Biochemist: Which surface of heat shock protein 15, from Alphaproteobacteria, does this nanobody cover?

Target: MQDSASQSSRPDNQHVDGQRLDKWIWCARLVKTRTLATSLVEAGKIRINGERVRKASRRVRPGDVLTGAHGGRLWVVRVIDSAERRVPPSAVAGLYENLTPGSITERIRS

Starting nanobody: QVQLVESGGGLVQVGGSLRLSCVVSGSVSLVISMGWYRQAPGKRREMVADIYSNGRIYYAGSVKGRFTISRDNAKKTSYLQMNNVKPEDTGVYYCRLLTLGSYWGQGTQVTVSS

Co-folded model of the target and the binder:
Amino acid sequence: MQDSASQSSRPDNQHVDGQRLDKWIWCARLVKTRTLATSLVEAGKIRINGERVRKASRRVRPGDVLTGAHGGRLWVVRVIDSAERRVPPSAVAGLYENLTPGSITERIRS
Amino acid sequence: QVQLVESGGGLVQVGGSLRLSCVVSGSVSLVISMGWYRQAPGKRREMVADIYSNGRIYYAGSVKGRFTISRDNAKKTSYLQMNNVKPEDTGVYYCRLLTLGSYWGQGTQVTVSS
Repeated sequence: MQDSASQSSRPDNQHVDGQRLDKWIWCARLVKTRTLATSLVEAGKIRINGERVRKASRRVRPGDVLTGAHGGRLWVVRVIDSAERRVPPSAVAGLYENLTPGSITERIRS
Repeated sequence: QVQLVESGGGLVQVGGSLRLSCVVSGSVSLVISMGWYRQAPGKRREMVADIYSNGRIYYAGSVKGRFTISRDNAKKTSYLQMNNVKPEDTGVYYCRLLTLGSYWGQGTQVTVSS
């Protein structure tokens, strides 16, 4: 029997139940500062799985889909993992899969 | 007014197959995904399958290899093909349309009997 349990060999895994929403979006470079991240969550600009969230400490877990709509910008991401600190731009692909609608995005019209 | 109407639920034998449909009526300016969720009594609603506008498809581990999500954009319809069903697949199945928020159907009961 190997291995999934041993991947959590870090002795201090305080993110077992997920990471705080405000910290997560800042670590993933979806917003520029931790203070802005907290403000956007509390202003209801971030949704988890379509549900508006105002509690900055709300936990996000792998598989959650986050939507942010602020400053004329829309982003949609599916959470893969979390980080202890803000990652460099080259590392964001380890934290989320980008699902933001683009030029190939289909719309339902009637 | 966007409305989602599920159909195709009912009683199915263990090992059998069932196809659920979800028709979207009304106008939506942005679609992020169409998906299927399910809820057994006393349990949380859980994702079963999601198909995103960029073509990505996700399945819950418990249904992977047995269920297939698809969509027909001309008919504004998503489908969930349920094959080799098991007792744990019993529950109310909800269609979801993800925009900035979510739209949900009323749900359709699926009951797997031995």

Structural biologist: Numbering each chain sequentially, it covers target strands carrying R47, V65, V76, R78 and E97, plus loop residues including L99 and R107. The structures are models, so every effect on binding is a prediction.

Biochemist: Is the binder mutant Y52V/G101V predicted to be enhancing, neutral or detrimental?

Structural biologist: Strongly detrimental, so the starting design remains the parent. Its CDR2 residue Y52 rests against target V65 and L99, while G101 in CDR3 grazes R47 and G50. The mutant has no reliable pose; valine may be too short to replace the ring.

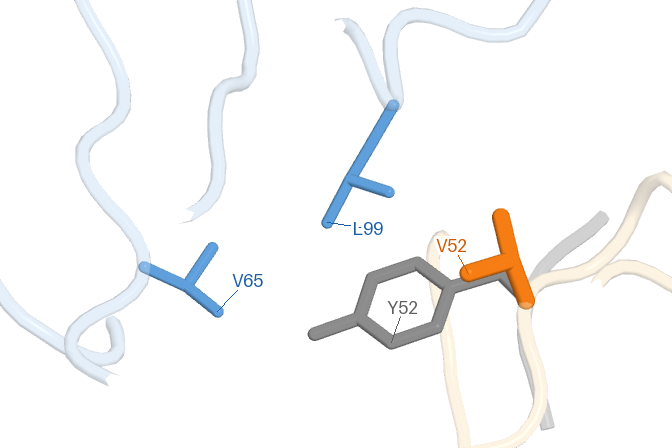
Y52V near target V65 and L99, with the old side chain gray, the new orange and target residues blue. The close-ups each come from a single predicted structure, whose polar contacts are dashed; some don't hold up in repeat predictions, and the text doesn't count them.

Biochemist: Should Y52E/L100I bind better or worse than the parent?

Structural biologist: Much worse, with no convincing modelled complex. Glutamate would put charge against a hydrophobic patch, and isoleucine adds branching beside the backbone hydrogen bond from binder L100 to target R47.

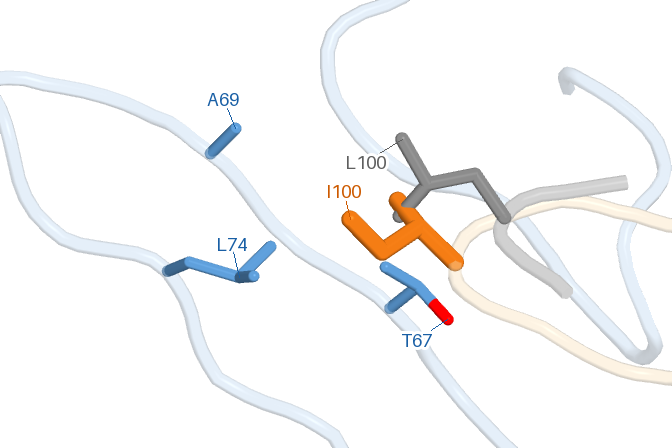
L100I near target T67, A69 and L74.

Biochemist: Which way, if any, does Y52Q/S102P move predicted binding?

Structural biologist: Sharply downward, with placement uncertain. Glutamine lacks tyrosine's flat packing face, and proline could constrain CDR3 where S102 skims target N49 and G50.

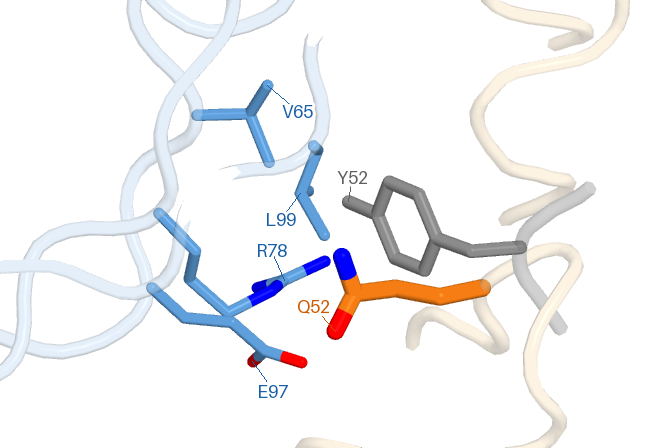
Y52Q near target V65, R78, E97 and L99.

Biochemist: Is G26L/S53Y expected to bind more tightly or loosely?

Structural biologist: More loosely. Position 26 in CDR1 makes no lasting contact either way. S53 only brushes target E106, whereas Y53 lies against T100 and P101 and hydrogen-bonds to the T100 backbone. Those added contacts don't explain the decline.

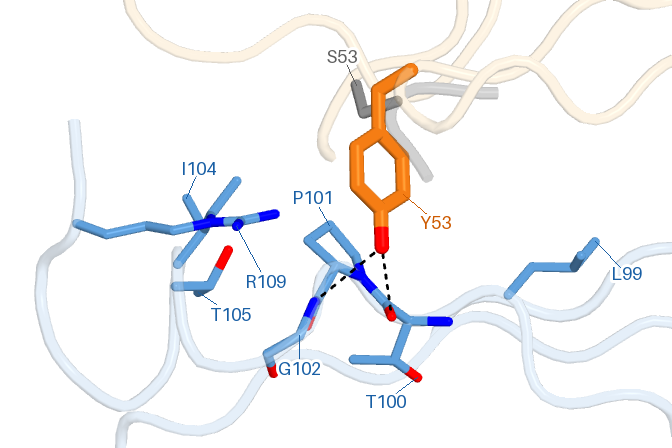
S53Y near target T100 and P101.

Biochemist: How would you classify the predicted effect of Y52R/Y58R?

Structural biologist: Severely detrimental, without a dependable pose. Binder Y58 in CDR2 normally packs against target R78 and L99 and hydrogen-bonds to E97. Both rings around L99 disappear, and R78 might repel an incoming arginine.

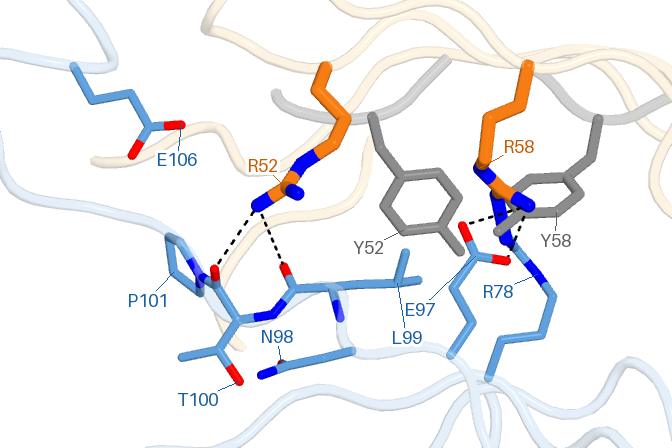
Y52R/Y58R near target R78, E97 and L99.

Biochemist: Better or worse predicted binding for N54S/R56H?

Structural biologist: Better, making this the parent. In CDR2, S54 settles against target L99, which asparagine hardly reached. H56 keeps arginine's L99 contact but gives up its salt bridge to E97. Compact side chains may fit better here, though neither mutation alone can be credited.

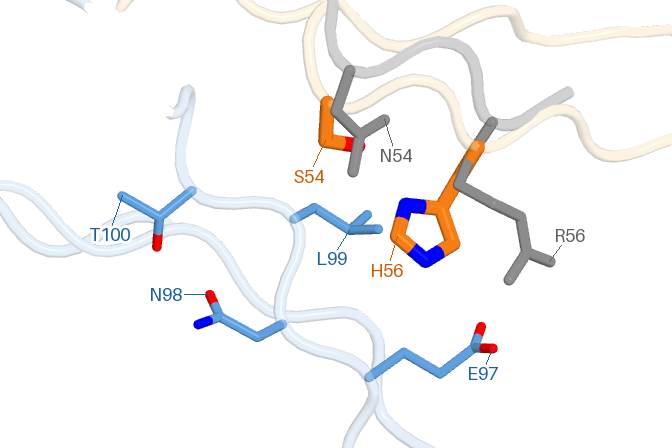
N54S/R56H near target E97, N98 and L99.

Biochemist: Where does Y58N/L100F take modelled binding?

Structural biologist: Far down, and no pose is trustworthy. Asparagine probably cannot span target R78, E97 and L99 as tyrosine does, while phenylalanine could crowd the backbone bond to R47.

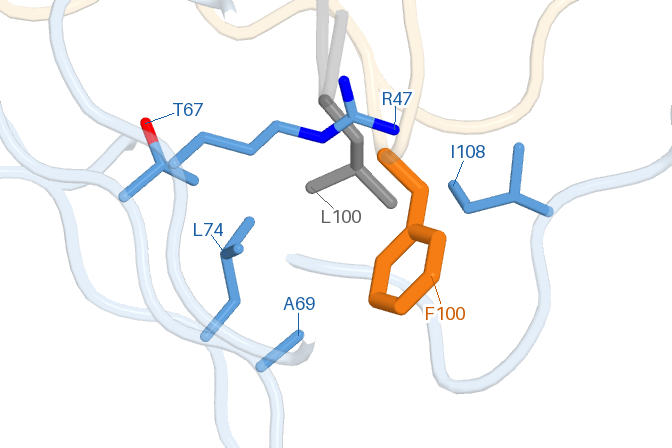
L100F near target R47, A69 and L74.

Biochemist: Would S27G/G101S hold more tightly or loosely?

Structural biologist: Far more loosely, by prediction, with no settled pose. Binder S27 merely grazes target I108 and R109, and G101 grazes R47 and G50. Such light contacts explain little; moving glycines may alter loop shape.

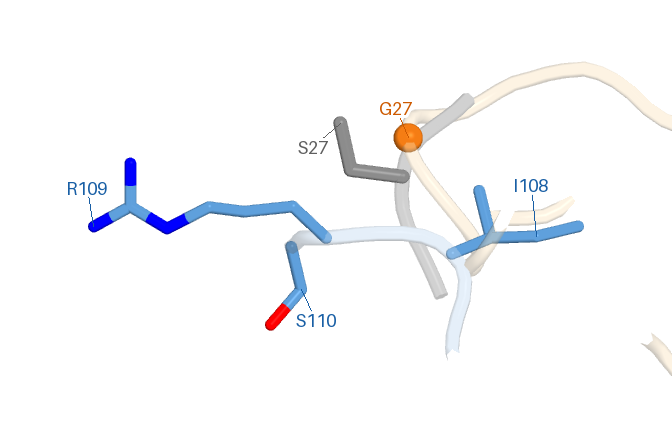
S27G overlaid on the parent's pose, near target I108 and R109.

Biochemist: Enhancing, neutral or detrimental for S29G/L100G?

Structural biologist: Detrimental, in the prediction. Position 29 in CDR1 stays in faint contact around target R107, G100 keeps the backbone bond to R47, and binder L30 gains packing against P101. Two added glycines may make the loops costlier to order.

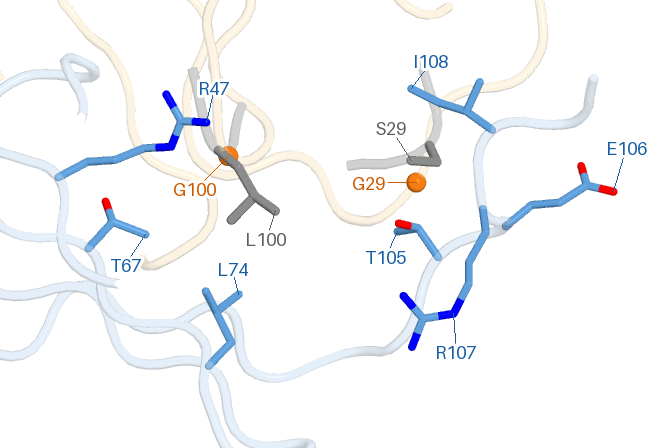
S29G/L100G near target R47, L74 and R107.

Biochemist: Is S53G/L100I predicted to improve on the parent?

Structural biologist: No, binding drops. This parent's S53 hydrogen-bonds to target E106, and glycine loses that, a plausible cause. I100 keeps the backbone bond and also packs against R47. Since isoleucine permits a pose here, Y52E looks the likelier culprit in their earlier pairing.

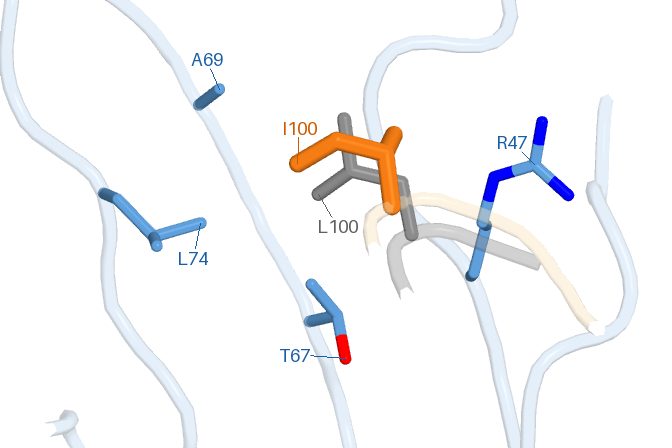
L100I near target R47, T67, A69 and L74.

Biochemist: In what direction does S29Q/M34L shift computed binding?

Structural biologist: Upward, and both CDR1 mutations carry forward. The longer Q29 brushes target I104 as well as R107, while neither residue at 34 makes sustained contact. Leucine could help internally, but the contacts leave the gain unexplained.

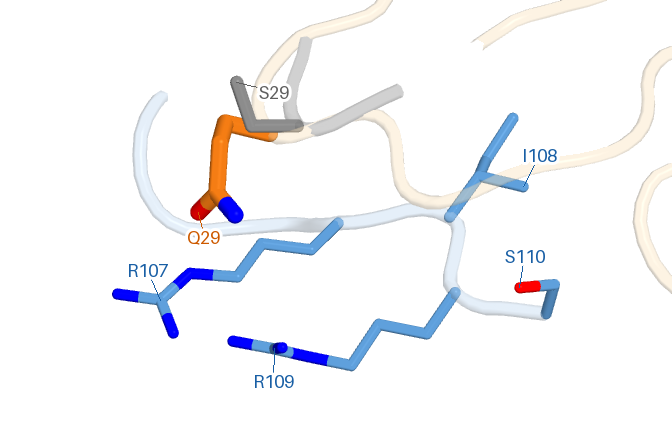
S29Q near target R107 and I108.

Biochemist: Tighter or looser with Q29S/V31Y?

Structural biologist: Much looser, as modelled, with no credible pose. Q29 lightly touches target I104 and R107, and V31 lightly touches P101. Earlier parents tolerate serine at 29, so I suspect tyrosine's bulk at 31.

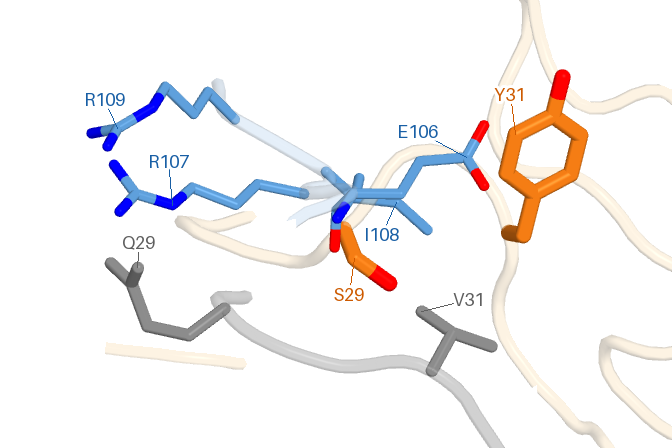
Q29S/V31Y overlaid on the parent's pose, near target E106 and R107.

Biochemist: What class of effect is predicted for Y52L/L98R?

Structural biologist: Heavily detrimental, with the pose unresolved. Leucine is hydrophobic but may not cover target V65 and L99 as a ring does. L98R also brings charge into CDR3, where leucine skims target G50.

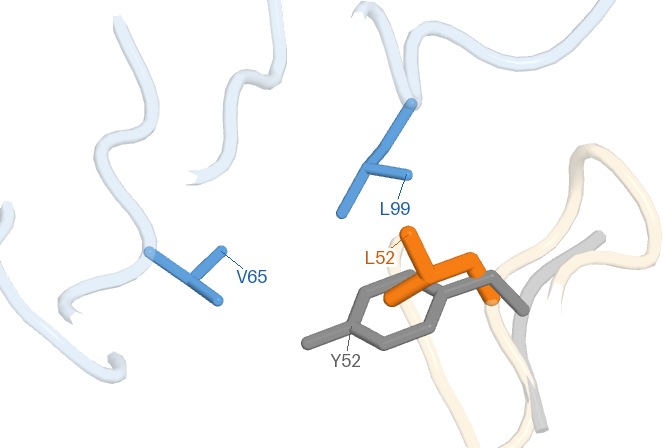
Y52L overlaid on the parent's pose, near target V65 and L99.

Biochemist: Should S27H/S102Q bind better or worse?

Structural biologist: Neither; predicted binding is about the same, and the parent stays. Position 27 has no stable contact before or after. Q102 packs against target G50, which serine only skims, without evident benefit.

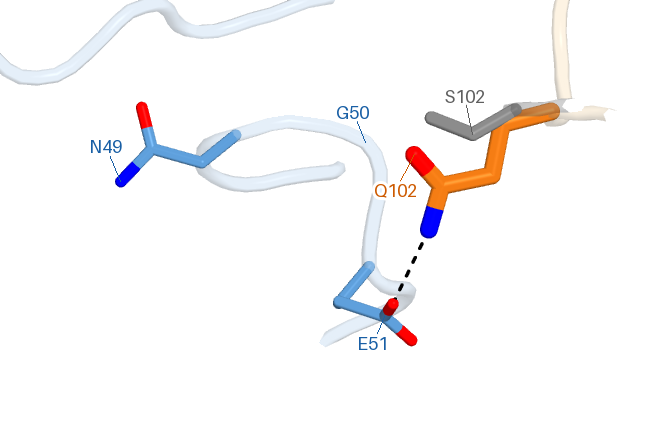
S102Q near target N49, G50 and E51.

Biochemist: Which direction is expected for S27I/G101K?

Structural biologist: Steeply downward. I27 picks up glancing contacts with target R107 and I108, and K101 grazes R47 and G50 as glycine does. Repulsion from R47 is possible, but valine and serine at 101 also appear in poor mutants, suggesting a need for glycine's small size or backbone freedom.

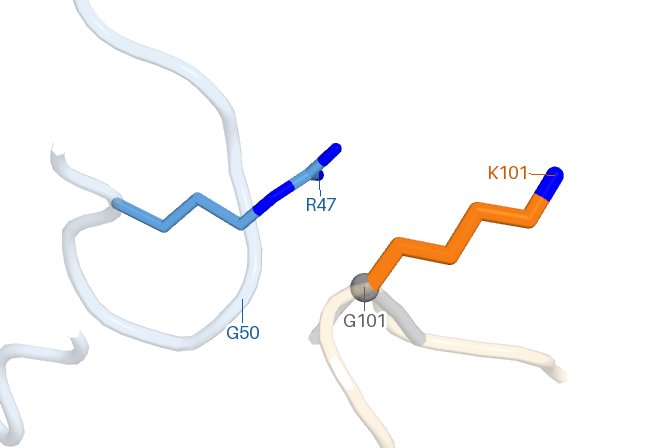
G101K near target R47 and G50.

Biochemist: Does V31I/S102N grip more tightly or loosely in the prediction?

Structural biologist: More tightly, and it becomes the parent. I31 brushes target P101 just as valine does. N102 goes beyond serine's light touch, packing against G50 and hydrogen-bonding to the N49 backbone. Its amide may have the right reach where glutamine's doesn't, although V31I could contribute.

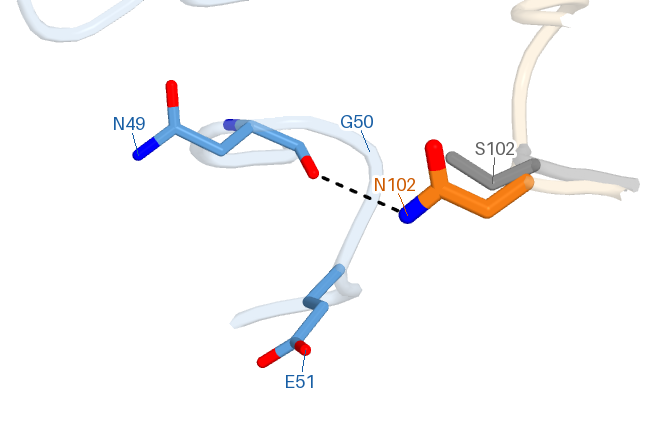
S102N near target N49, G50 and E51.

Biochemist: How does Y52G/Y58D classify?

Structural biologist: As highly detrimental to predicted binding, with no reliable arrangement. Glycine removes the side chain covering target V65 and L99. Aspartate replaces the ring against R78, E97 and L99, and could repel E97.

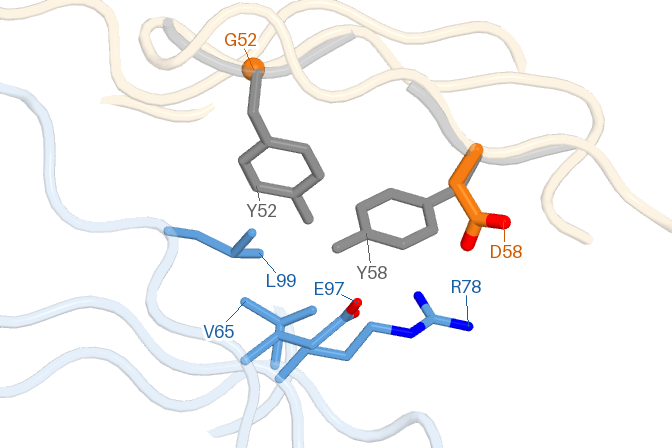
Y52G/Y58D overlaid on the parent's pose, near target V65, R78, E97 and L99.

Biochemist: Is Y58F/R96E expected to bind better or worse?

Structural biologist: Far worse, with no convincing pose. Phenylalanine keeps the ring but lacks the hydroxyl that presumably bonds to target E97. In CDR3, R96 hydrogen-bonds to the target N49 backbone, and glutamate reverses its charge and cannot donate that bond. Either loss could matter.

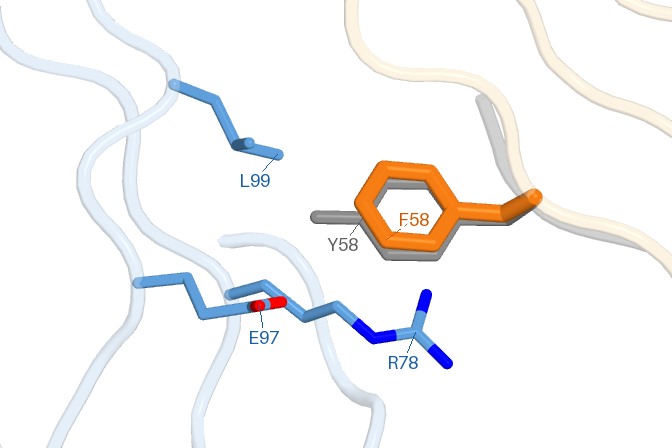
Y58F overlaid on the parent's pose, near target R78, E97 and L99.

Biochemist: Which design comes out best overall?

Structural biologist: S29Q/V31I/M34L/N54S/R56H/S102N, with a confidently modelled interface and far better predicted binding than the start.

Final nanobody: QVQLVESGGGLVQVGGSLRLSCVVSGSVQLIISLGWYRQAPGKRREMVADIYSSGHIYYAGSVKGRFTISRDNAKKTSYLQMNNVKPEDTGVYYCRLLTLGNYWGQGTQVTVSS

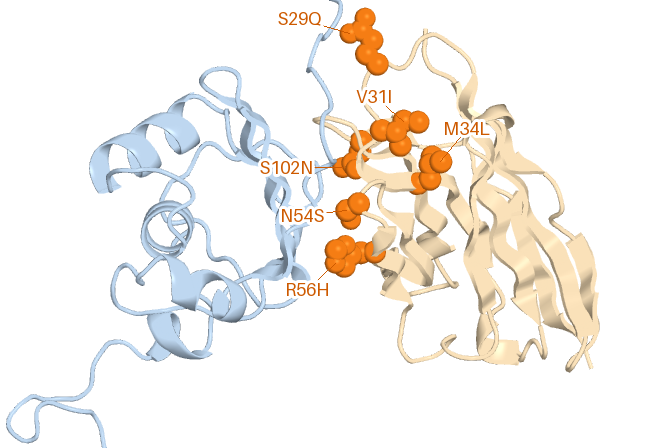
The final complex, with the target pale blue, the binder pale orange and changed side chains as orange spheres.

Biochemist: So what does this target want from a binder?

Structural biologist: The predictions favor surrounding target L99 with binder Y52, S54, H56 and Y58. The tyrosines seem central, with Y52 also covering V65, and Y58 meeting R78 and hydrogen-bonding to E97. The salt bridge from position 56 appears dispensable.

In CDR3, they favor hydrogen-bonding side chains, R96 and N102, facing the target N49 backbone, and L100 bonding through its backbone to R47 while packing against A69. In CDR1, Q29 lies against target R107, and hydrophobic L30 and I32 cover L74, I104 and V76.

Because mutations come in pairs, individual preferences remain inferences. Still, the predictions argue against replacing either tyrosine or G101, reversing the charge at 96, putting a large ring at 31, or trading S53 or L100 for glycine.